Researcher: A protein surface that mixes oily, charged and polar groups poses a chemical problem: a binder must displace water there and make up for the hydrogen bonds that are lost. Here that surface belongs to a Nudix hydrolase domain-containing protein from Bradyrhizobium, and the partner is a helical minibinder of 64 residues.

The target sequence is: MGKKQFAALPFRLDKSELRVMLITTRRKRRWSVPKGSPMRNREPHLTAALEAYEEAGLVGVVATRALGSFKHGKRKGDRKRTMNVAVFPMKVHGRERWWPEKGEREAIWVSPKTAARLVHKAQLRRLIARFAAQAVRDASSPLGR

The starting binder is: MSKVMERIIAELKVLSKEYPQIKKSVEAIAAKFEEYKASGGDLGIFKDLIHLISTTYVKVEEAQ

Predicted starting complex, target first:
């Protein structure tokens, strides 16, 4: 039925430098973003924020509008499962000391350029680049946004 | 306990001076954080906090 997931693109400003967080997937240990399946009675962007907490310990503010989406799927055992992953930027205020999946994933803070080179999916790479371009424009706004 | 939550609540209190419409929501967040601390860190309460914080920032975004 609905083959959707919701992901957070976690970001912060380190001394005016934009950084994003990537985490590894459990099985193949590929660099990606926190994501998960829909939760009943929770909006997509809130699901993304909760997954960022559960998988990476992140707490912050998630945007209500997605940057866009990327597809990922399984080809063998699950030949019909193509997941559409909507990605929501999330401004990270901090990281808790304990979270459900602590120790199960690697996590790194990197520049958007480095993040785009590390992620496996071309569509996710393009979303990261789009986010970085938007962030530069917003920071250059005469209104300081 | 959660220094991150304390920072977020402080930021929201500052924002409530500029956006009076979130003042009640910020008070609810602060109260929920006290419940979280009293529970010894209940995860369900923490998830409710994340929800309340996100909806409160939406109100700020809508006011801009």
């Amino acid at each position: 039925m609905g083959k959707k997931q919701f992901a957070a693109l976690p970001f912060r400003l380190d001394k005016s430098e934009l950084r994003v967080m990537l985490i590894t997937t459990r099985r193949k240990r590929r660099w990606s973003v926190p994501k998960g399946s829909p939760m009943r009675n929770r909006e997509p962007h809130l699901t993304a924020a909760l997954e960022a907490y559960e998988e990476a310990g992140l707490v912050g503010v998630v945007a209500t509008r997605a940057l866009g989406s990327f597809k990922h799927g399984k080809r063998k055992g699950d030949r019909k499962r193509t997941m559409n992953v909507a990605v929501f930027p999330m401004k990270v205020h901090g990281r808790e000391r304990w979270w459900p999946e602590k120790g199960e994933r690697e996590a790194i803070w990197v520049s958007p350029k480095t993040a785009a080179r590390l992620v496996h999916k071309a569509q996710l790479r393009r979303l990261i680049a789009r986010f970085a371009a938007q962030a530069v424009r917003d920071a250059s706004s005469p209104l300081g946004r | 306990m959660s220094k991150v939550m304390e920072r977020i609540i402080a930021e929201l209190k500052v924002l409530s001076k500029e956006y009076p419409q979130i003042k009640k929501s910020v008070e609810a967040i602060a109260a929920k954080f006290e419940e979280y601390k009293a529970s010894g860190g209940d995860l369900g309460i923490f998830k409710d906090l994340i929800h309340l914080i996100s909806t409160t920032y939406v109100k700020v975004e809508e006011a801009q």

Modeller: Every structure and binding outcome here is a prediction, and nothing is measured. The starting binder has no reliably predicted placement on the target. It is our working design until a step improves on it, and each step is compared with the working design of the moment.

Researcher: What does Val4Tyr+Met5Val do in the binder's first helix?

Modeller: Predicted affinity falls. The pair adds an aromatic ring and shortens a flexible side chain, but neither version settles convincingly on the target, so no contact explains the loss.

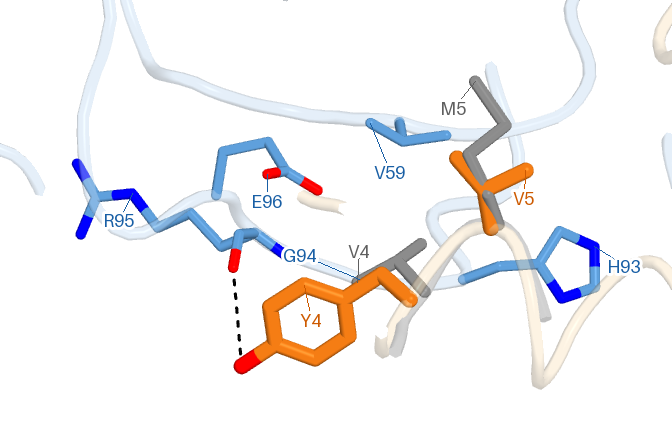
Val4Tyr+Met5Val, with old side chains in gray, new ones in orange, and target Val59, His93, Gly94, Arg95 and Glu96 in blue. Dashes in these pictures mark polar contacts in a single prediction; the text counts only contacts that most of the models share.

Researcher: And Leu43Phe+Tyr57Asn, in the third helix?

Modeller: That variant underperforms in silico. One position gains a ring while the other trades its ring for a small amide. Placement stays uncertain, and their effects cannot be separated.

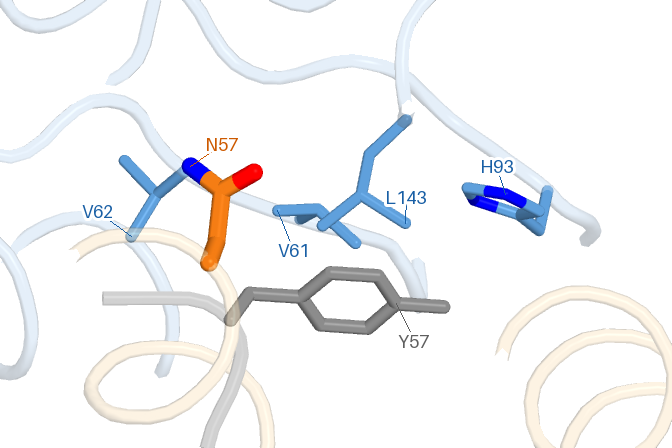
Tyr57Asn, shown with target Val61, Val62, His93 and Leu143.

Researcher: How about Glu11Asn+Phe46Val?

Modeller: It is expected to be a weaker binder. The first helix loses a negative charge and the third loses hydrophobic bulk, with no dependable geometry to show which matters.

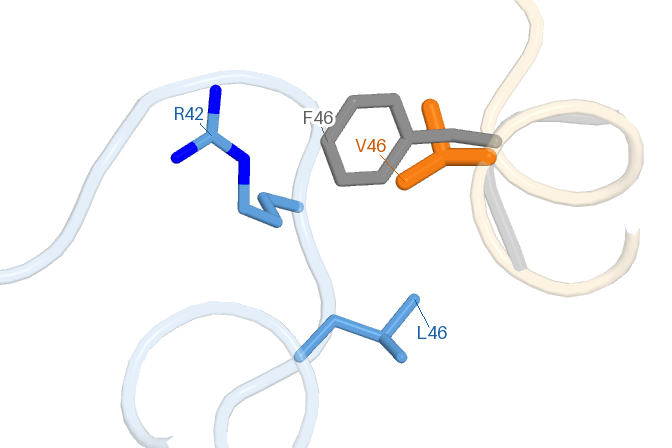
Phe46Val near target Arg42 and Leu46, with the old binder laid onto the new pose.

Researcher: What happens with Ser2Tyr alone?

Modeller: It is predicted to diminish binding. A small polar residue in the binder's opening loop becomes large and aromatic. Size could matter, though the binding orientation remains unresolved.

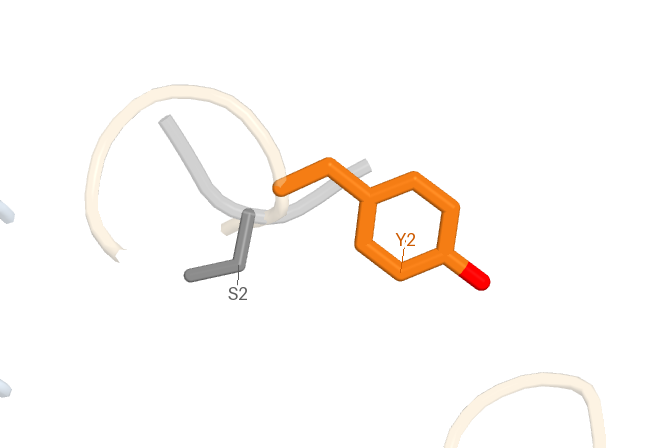
Ser2Tyr, with the old binder overlaid on the new pose and no target residue close enough to draw.

Researcher: What about Arg7Lys+Glu11Leu, both in the first helix?

Modeller: Predicted affinity falls. Position 7 stays positive while position 11 turns from acidic to oily, and the added hydrophobic surface brings no definite binding mode.

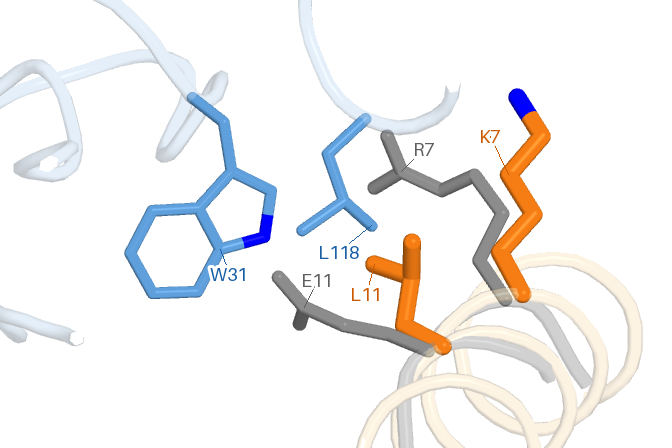
Arg7Lys+Glu11Leu near target Trp31 and Leu118, with the old binder superimposed on the new pose.

Researcher: How does Ile50Gln fare?

Modeller: It underperforms in silico. A polar amide replaces a branched hydrocarbon in the third helix. That may remove useful nonpolar surface, but neither complex is certain enough to tell.

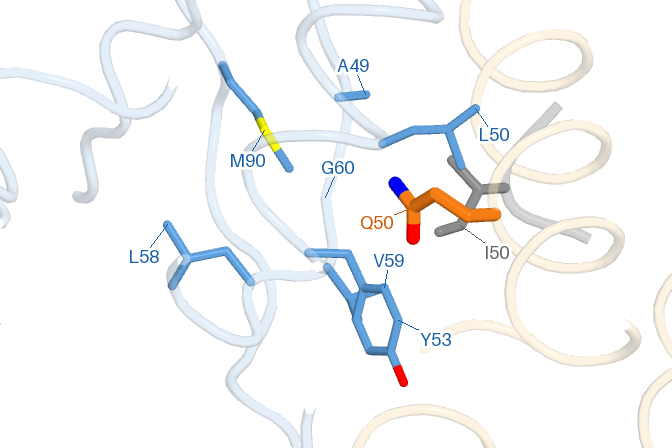
Ile50Gln among target residues including Ala49, Leu50, Tyr53 and Val59.

Researcher: And Glu11Met+Tyr57Glu?

Modeller: Together they are predicted to diminish binding. An acid leaves the first helix, and another replaces a ring in the third. Without a trustworthy placement, the cause stays open.

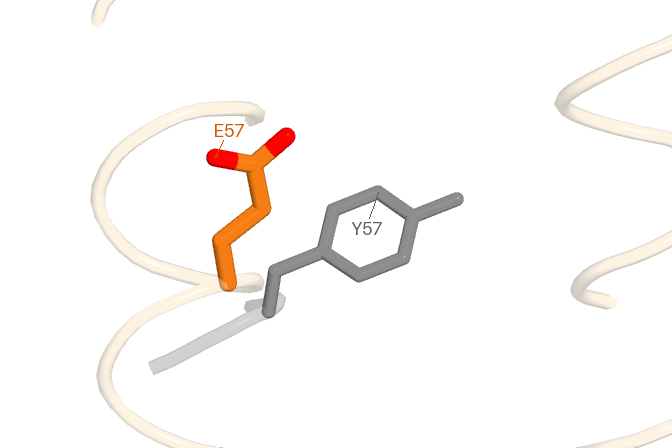
Tyr57Glu, with the old binder laid onto the new pose and no target residue within drawing range.

Researcher: What does Leu43Pro do?

Modeller: The result is expected to be a weaker binder. Proline restricts the backbone and lacks an amide hydrogen, so it might disturb the third helix. That inference rests on general chemistry alone.

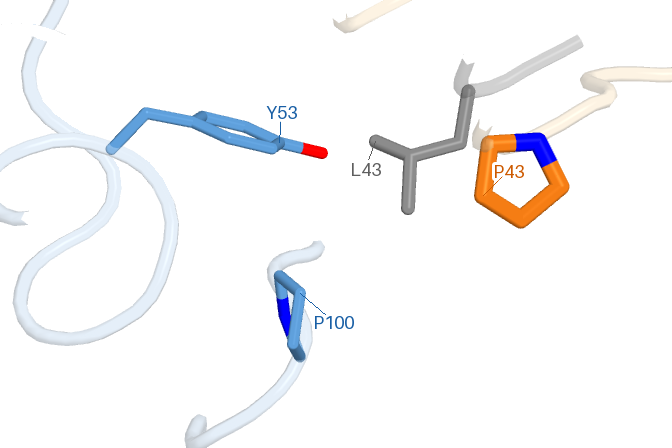
Leu43Pro, shown with target Tyr53 and Pro100.

Researcher: How about Arg7Ile+Phe46Tyr?

Modeller: Predicted affinity falls. The binder gives up a positive charge and gains a ring hydroxyl, but its position is too uncertain to connect either with the loss.

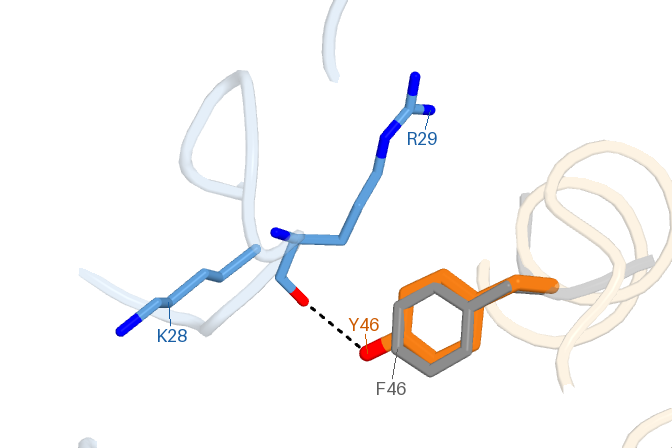
Phe46Tyr near target Lys28 and Arg29, with the old binder overlaid on the new pose.

Researcher: What comes of Val4Ile?

Modeller: It underperforms in silico, although it only adds a methylene group to the first helix. There are no reliable contacts to explain why.

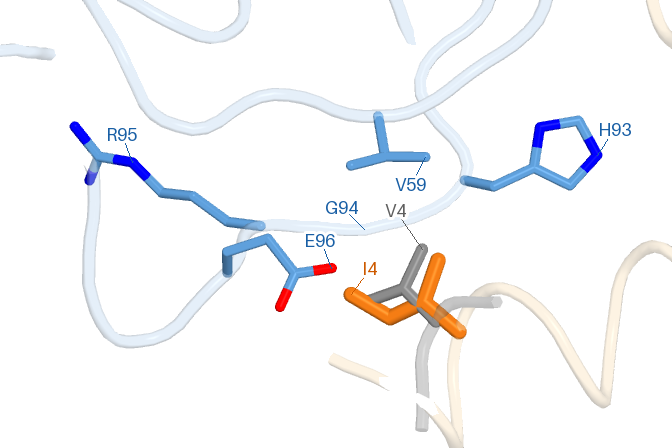
Val4Ile, shown with target Val59, His93, Gly94, Arg95 and Glu96.

Researcher: And Arg7Phe+Ser54Phe?

Modeller: This pair is predicted to diminish binding. Large aromatic rings replace polar side chains on the first and third helices, yet the binder still finds no clear position.

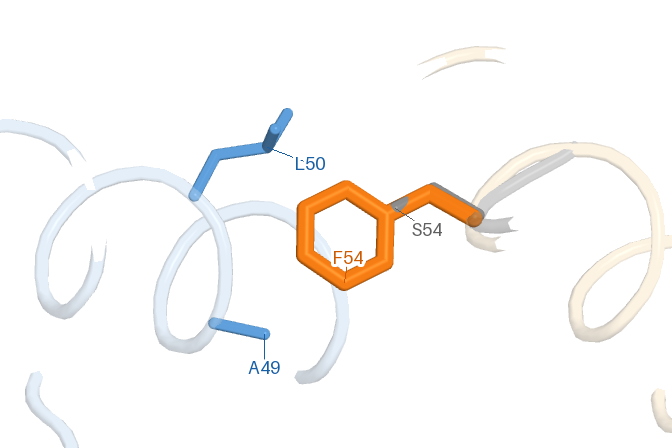
Ser54Phe near target Ala49 and Leu50, with the old binder superimposed on the new pose.

Researcher: What about Met5Glu?

Modeller: Predicted affinity falls. A nonpolar side chain in the first helix becomes charged, and the unsettled complex offers no explanation. The starting sequence remains the working design.

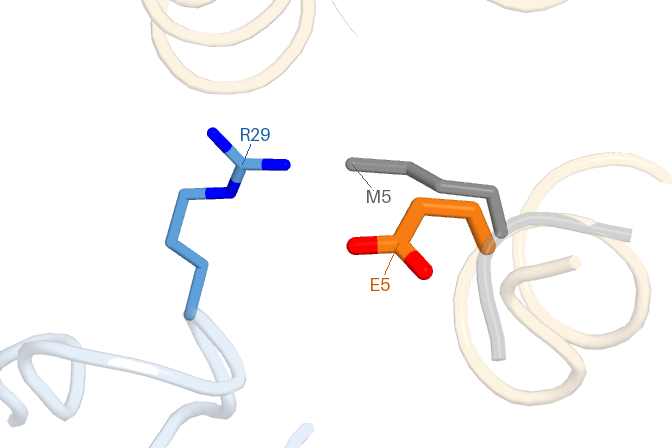
Met5Glu near target Arg29, with the old binder laid onto the new pose.

Researcher: How does His51Val fare, in the third helix?

Modeller: The modelled interface improves greatly. The binder now takes a well-defined position, with its Val51 resting against Leu50 on a target helix. A compact hydrocarbon plausibly suits that leucine better than a larger, polar imidazole does, though the histidine has no reliable contacts for comparison. His51Val enters the working design.

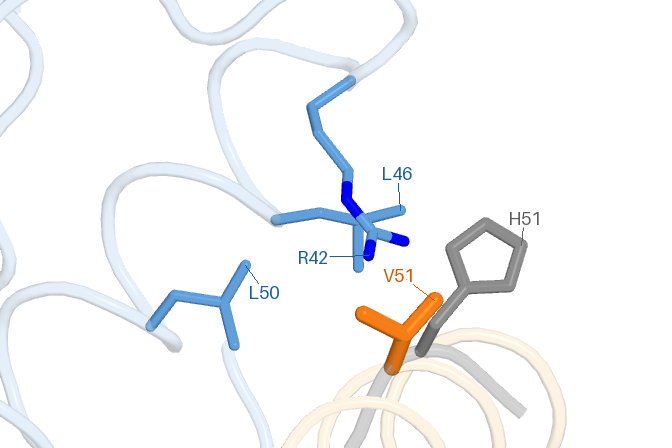
His51Val, shown with target Arg42, Leu46 and Leu50.

Researcher: On that background, what does Val4His do?

Modeller: Predicted affinity falls sharply. Binder Val4 nestles against Val59 and Gly94 in the target's strands. Histidine keeps the Gly94 contact, touches target Arg95 and hydrogen-bonds to its backbone, but loses Val59. The new bond apparently cannot repay the lost nonpolar fit and the cost of taking a polar ring out of water. Val4 stays.

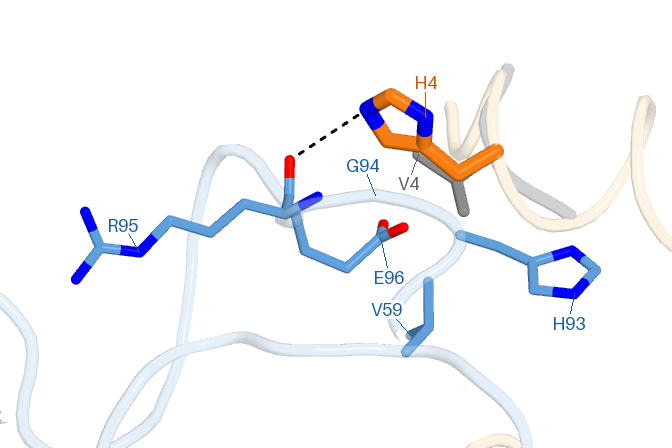
Val4His, shown with target Val59, His93, Gly94, Arg95 and Glu96.

Researcher: And Val58Asn, toward the end of the third helix?

Modeller: It is predicted to boost binding. The valine leans on target Thr64, whereas the asparagine hydrogen-bonds to the backbone of target Val62. A short amide suits an accessible strand backbone, which may explain the gain. Other contacts shift too: binder Ile8 takes over from Val4 against target Val59, and binder Thr55 leaves target Leu46. Val58Asn is carried forward with His51Val.

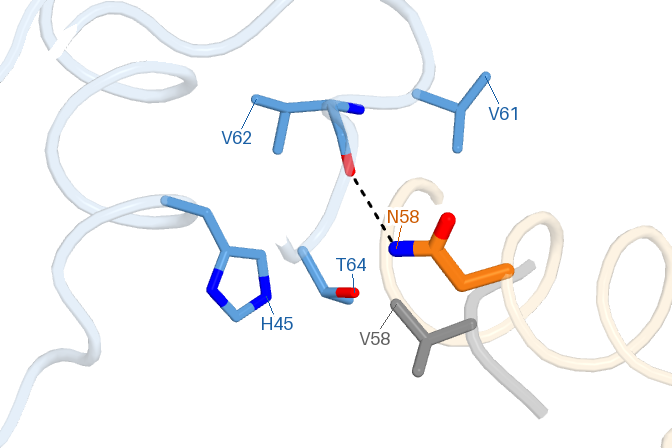
Val58Asn, shown with target His45, Val61, Val62 and Thr64.

Researcher: What happens with Lys17Glu?

Modeller: Predicted affinity is essentially unchanged. Neither side chain keeps any lasting contact with the target from this spot on the first helix, which probably explains why reversing the charge matters so little. The working design keeps Lys17.

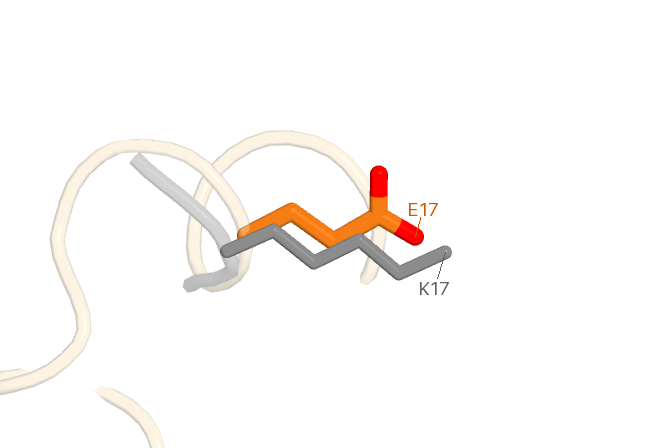
Lys17Glu, with no target residue near enough to be drawn.

Researcher: How about Leu43His?

Modeller: It performs about equally in silico. Binder Leu43 lies against target Tyr53 and Pro100. Histidine retains Pro100, hydrogen-bonds to Tyr53 and reaches target Trp99. Binder Lys47 also meets target Tyr53, and binder Ile50 meets target Val59. These additions may merely offset the loss of leucine's oily contact with the tyrosine ring. The change is not kept.

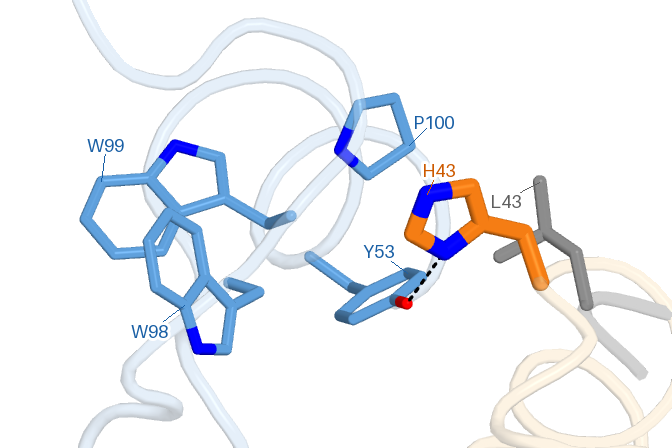
Leu43His, shown with target Tyr53, Trp98, Trp99 and Pro100.

Researcher: And Phe46His, a turn further along?

Modeller: The modelled interface is about as good as before. Binder Phe46 touches target Tyr53, Val59 and Glu96. Histidine stays against Tyr53 and Glu96 and hydrogen-bonds to the latter, but gives up Val59. Binder Val4 and Met5 now cover that valine, and Val4 also reaches target Glu96, so neighbours may compensate for the smaller ring. Phe46 remains in the working design.

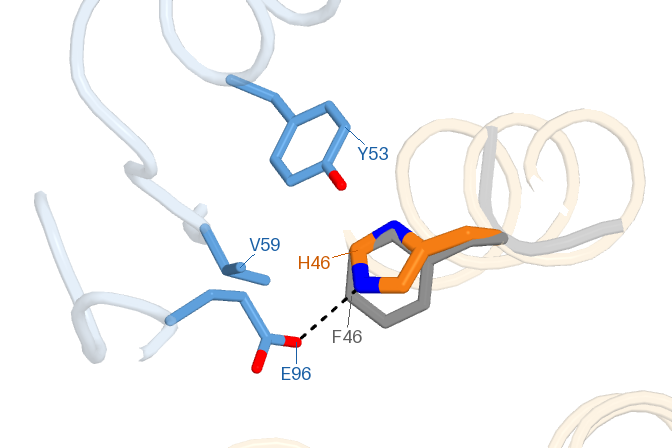
Phe46His, shown with target Tyr53, Val59 and Glu96.

Researcher: What does Arg7Asn+Ile53Ser do?

Modeller: Predicted affinity rises. Binder Arg7, in the first helix, hydrogen-bonds to the backbone of target His93, while Ile53, in the third, only grazes target Val59 and Gly60. Neither replacement holds a steady target contact. Elsewhere, binder Val4 gains target Val59 and His93, binder Ile50 exchanges target Ala49 for Val59, and binder Ile8 loses Val59. The smaller side chains may let the helices settle more favorably, but neither change can be credited alone. Both are kept.

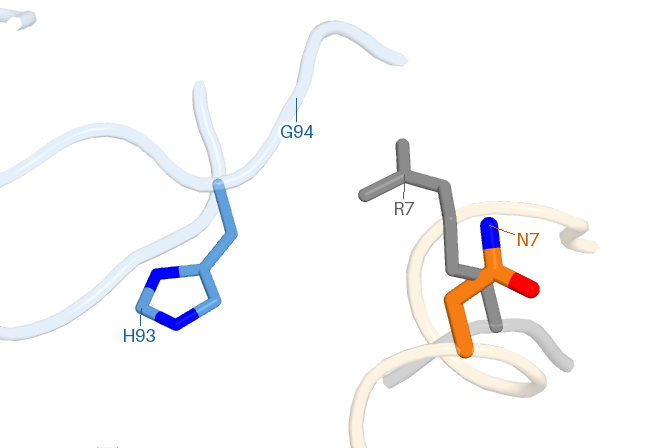
Arg7Asn, shown with target His93 and Gly94.

Researcher: Which design ranks highest overall?

Modeller: The one carrying Arg7Asn+His51Val+Ile53Ser+Val58Asn. It is expected to be a much stronger binder than the start, and its interface is predicted with confidence.

Its sequence is: MSKVMENIIAELKVLSKEYPQIKKSVEAIAAKFEEYKASGGDLGIFKDLIVLSSTTYNKVEEAQ

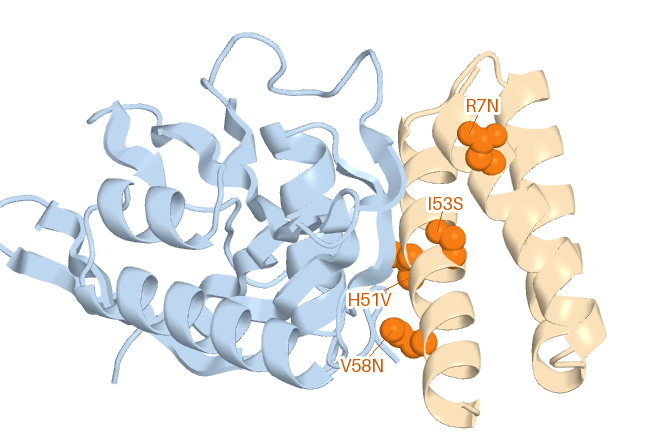
The whole final complex, with the target pale blue, the binder pale orange and side chains that differ from the start as orange spheres.

Researcher: So what does this target want from a binder?

Modeller: The predictions favor a nonpolar helical face over target Leu46, Leu50, Tyr53 and Val59. Binder Val51 covers the leucines, and a compact hydrophobic residue there has the clearest support. Binder Leu43, Phe46 and Ile50 gather around target Tyr53, with Phe46 and Ile50 also reaching Val59. From the binder's first helix, a small Val4 fits against target Val59, His93 and Gly94, and Ile8 touches His93.

Around that patch, the predictions favor polar partners, notably an amide at binder position 58 for the backbone of target Val62. Binder Ser54 bonds to the same residue's backbone, Tyr57 to target His93, and Ser2 to target Glu96. Binder Lys47 and Asp48 form salt bridges with target Glu54 and Arg42 respectively, though no step tests those pairs.

The predictions argue against histidine at binder positions 4 and 51, while tolerating it without gain at 43 and 46. Tyr2, Ile4, Glu5, Pro43 and Gln50 are also disfavored in the binder, though that evidence comes only from the poorly placed starting design. Overall, they favor keeping the snug nonpolar contacts in the middle and placing hydrogen bonds at the rim, where they need not displace that packing.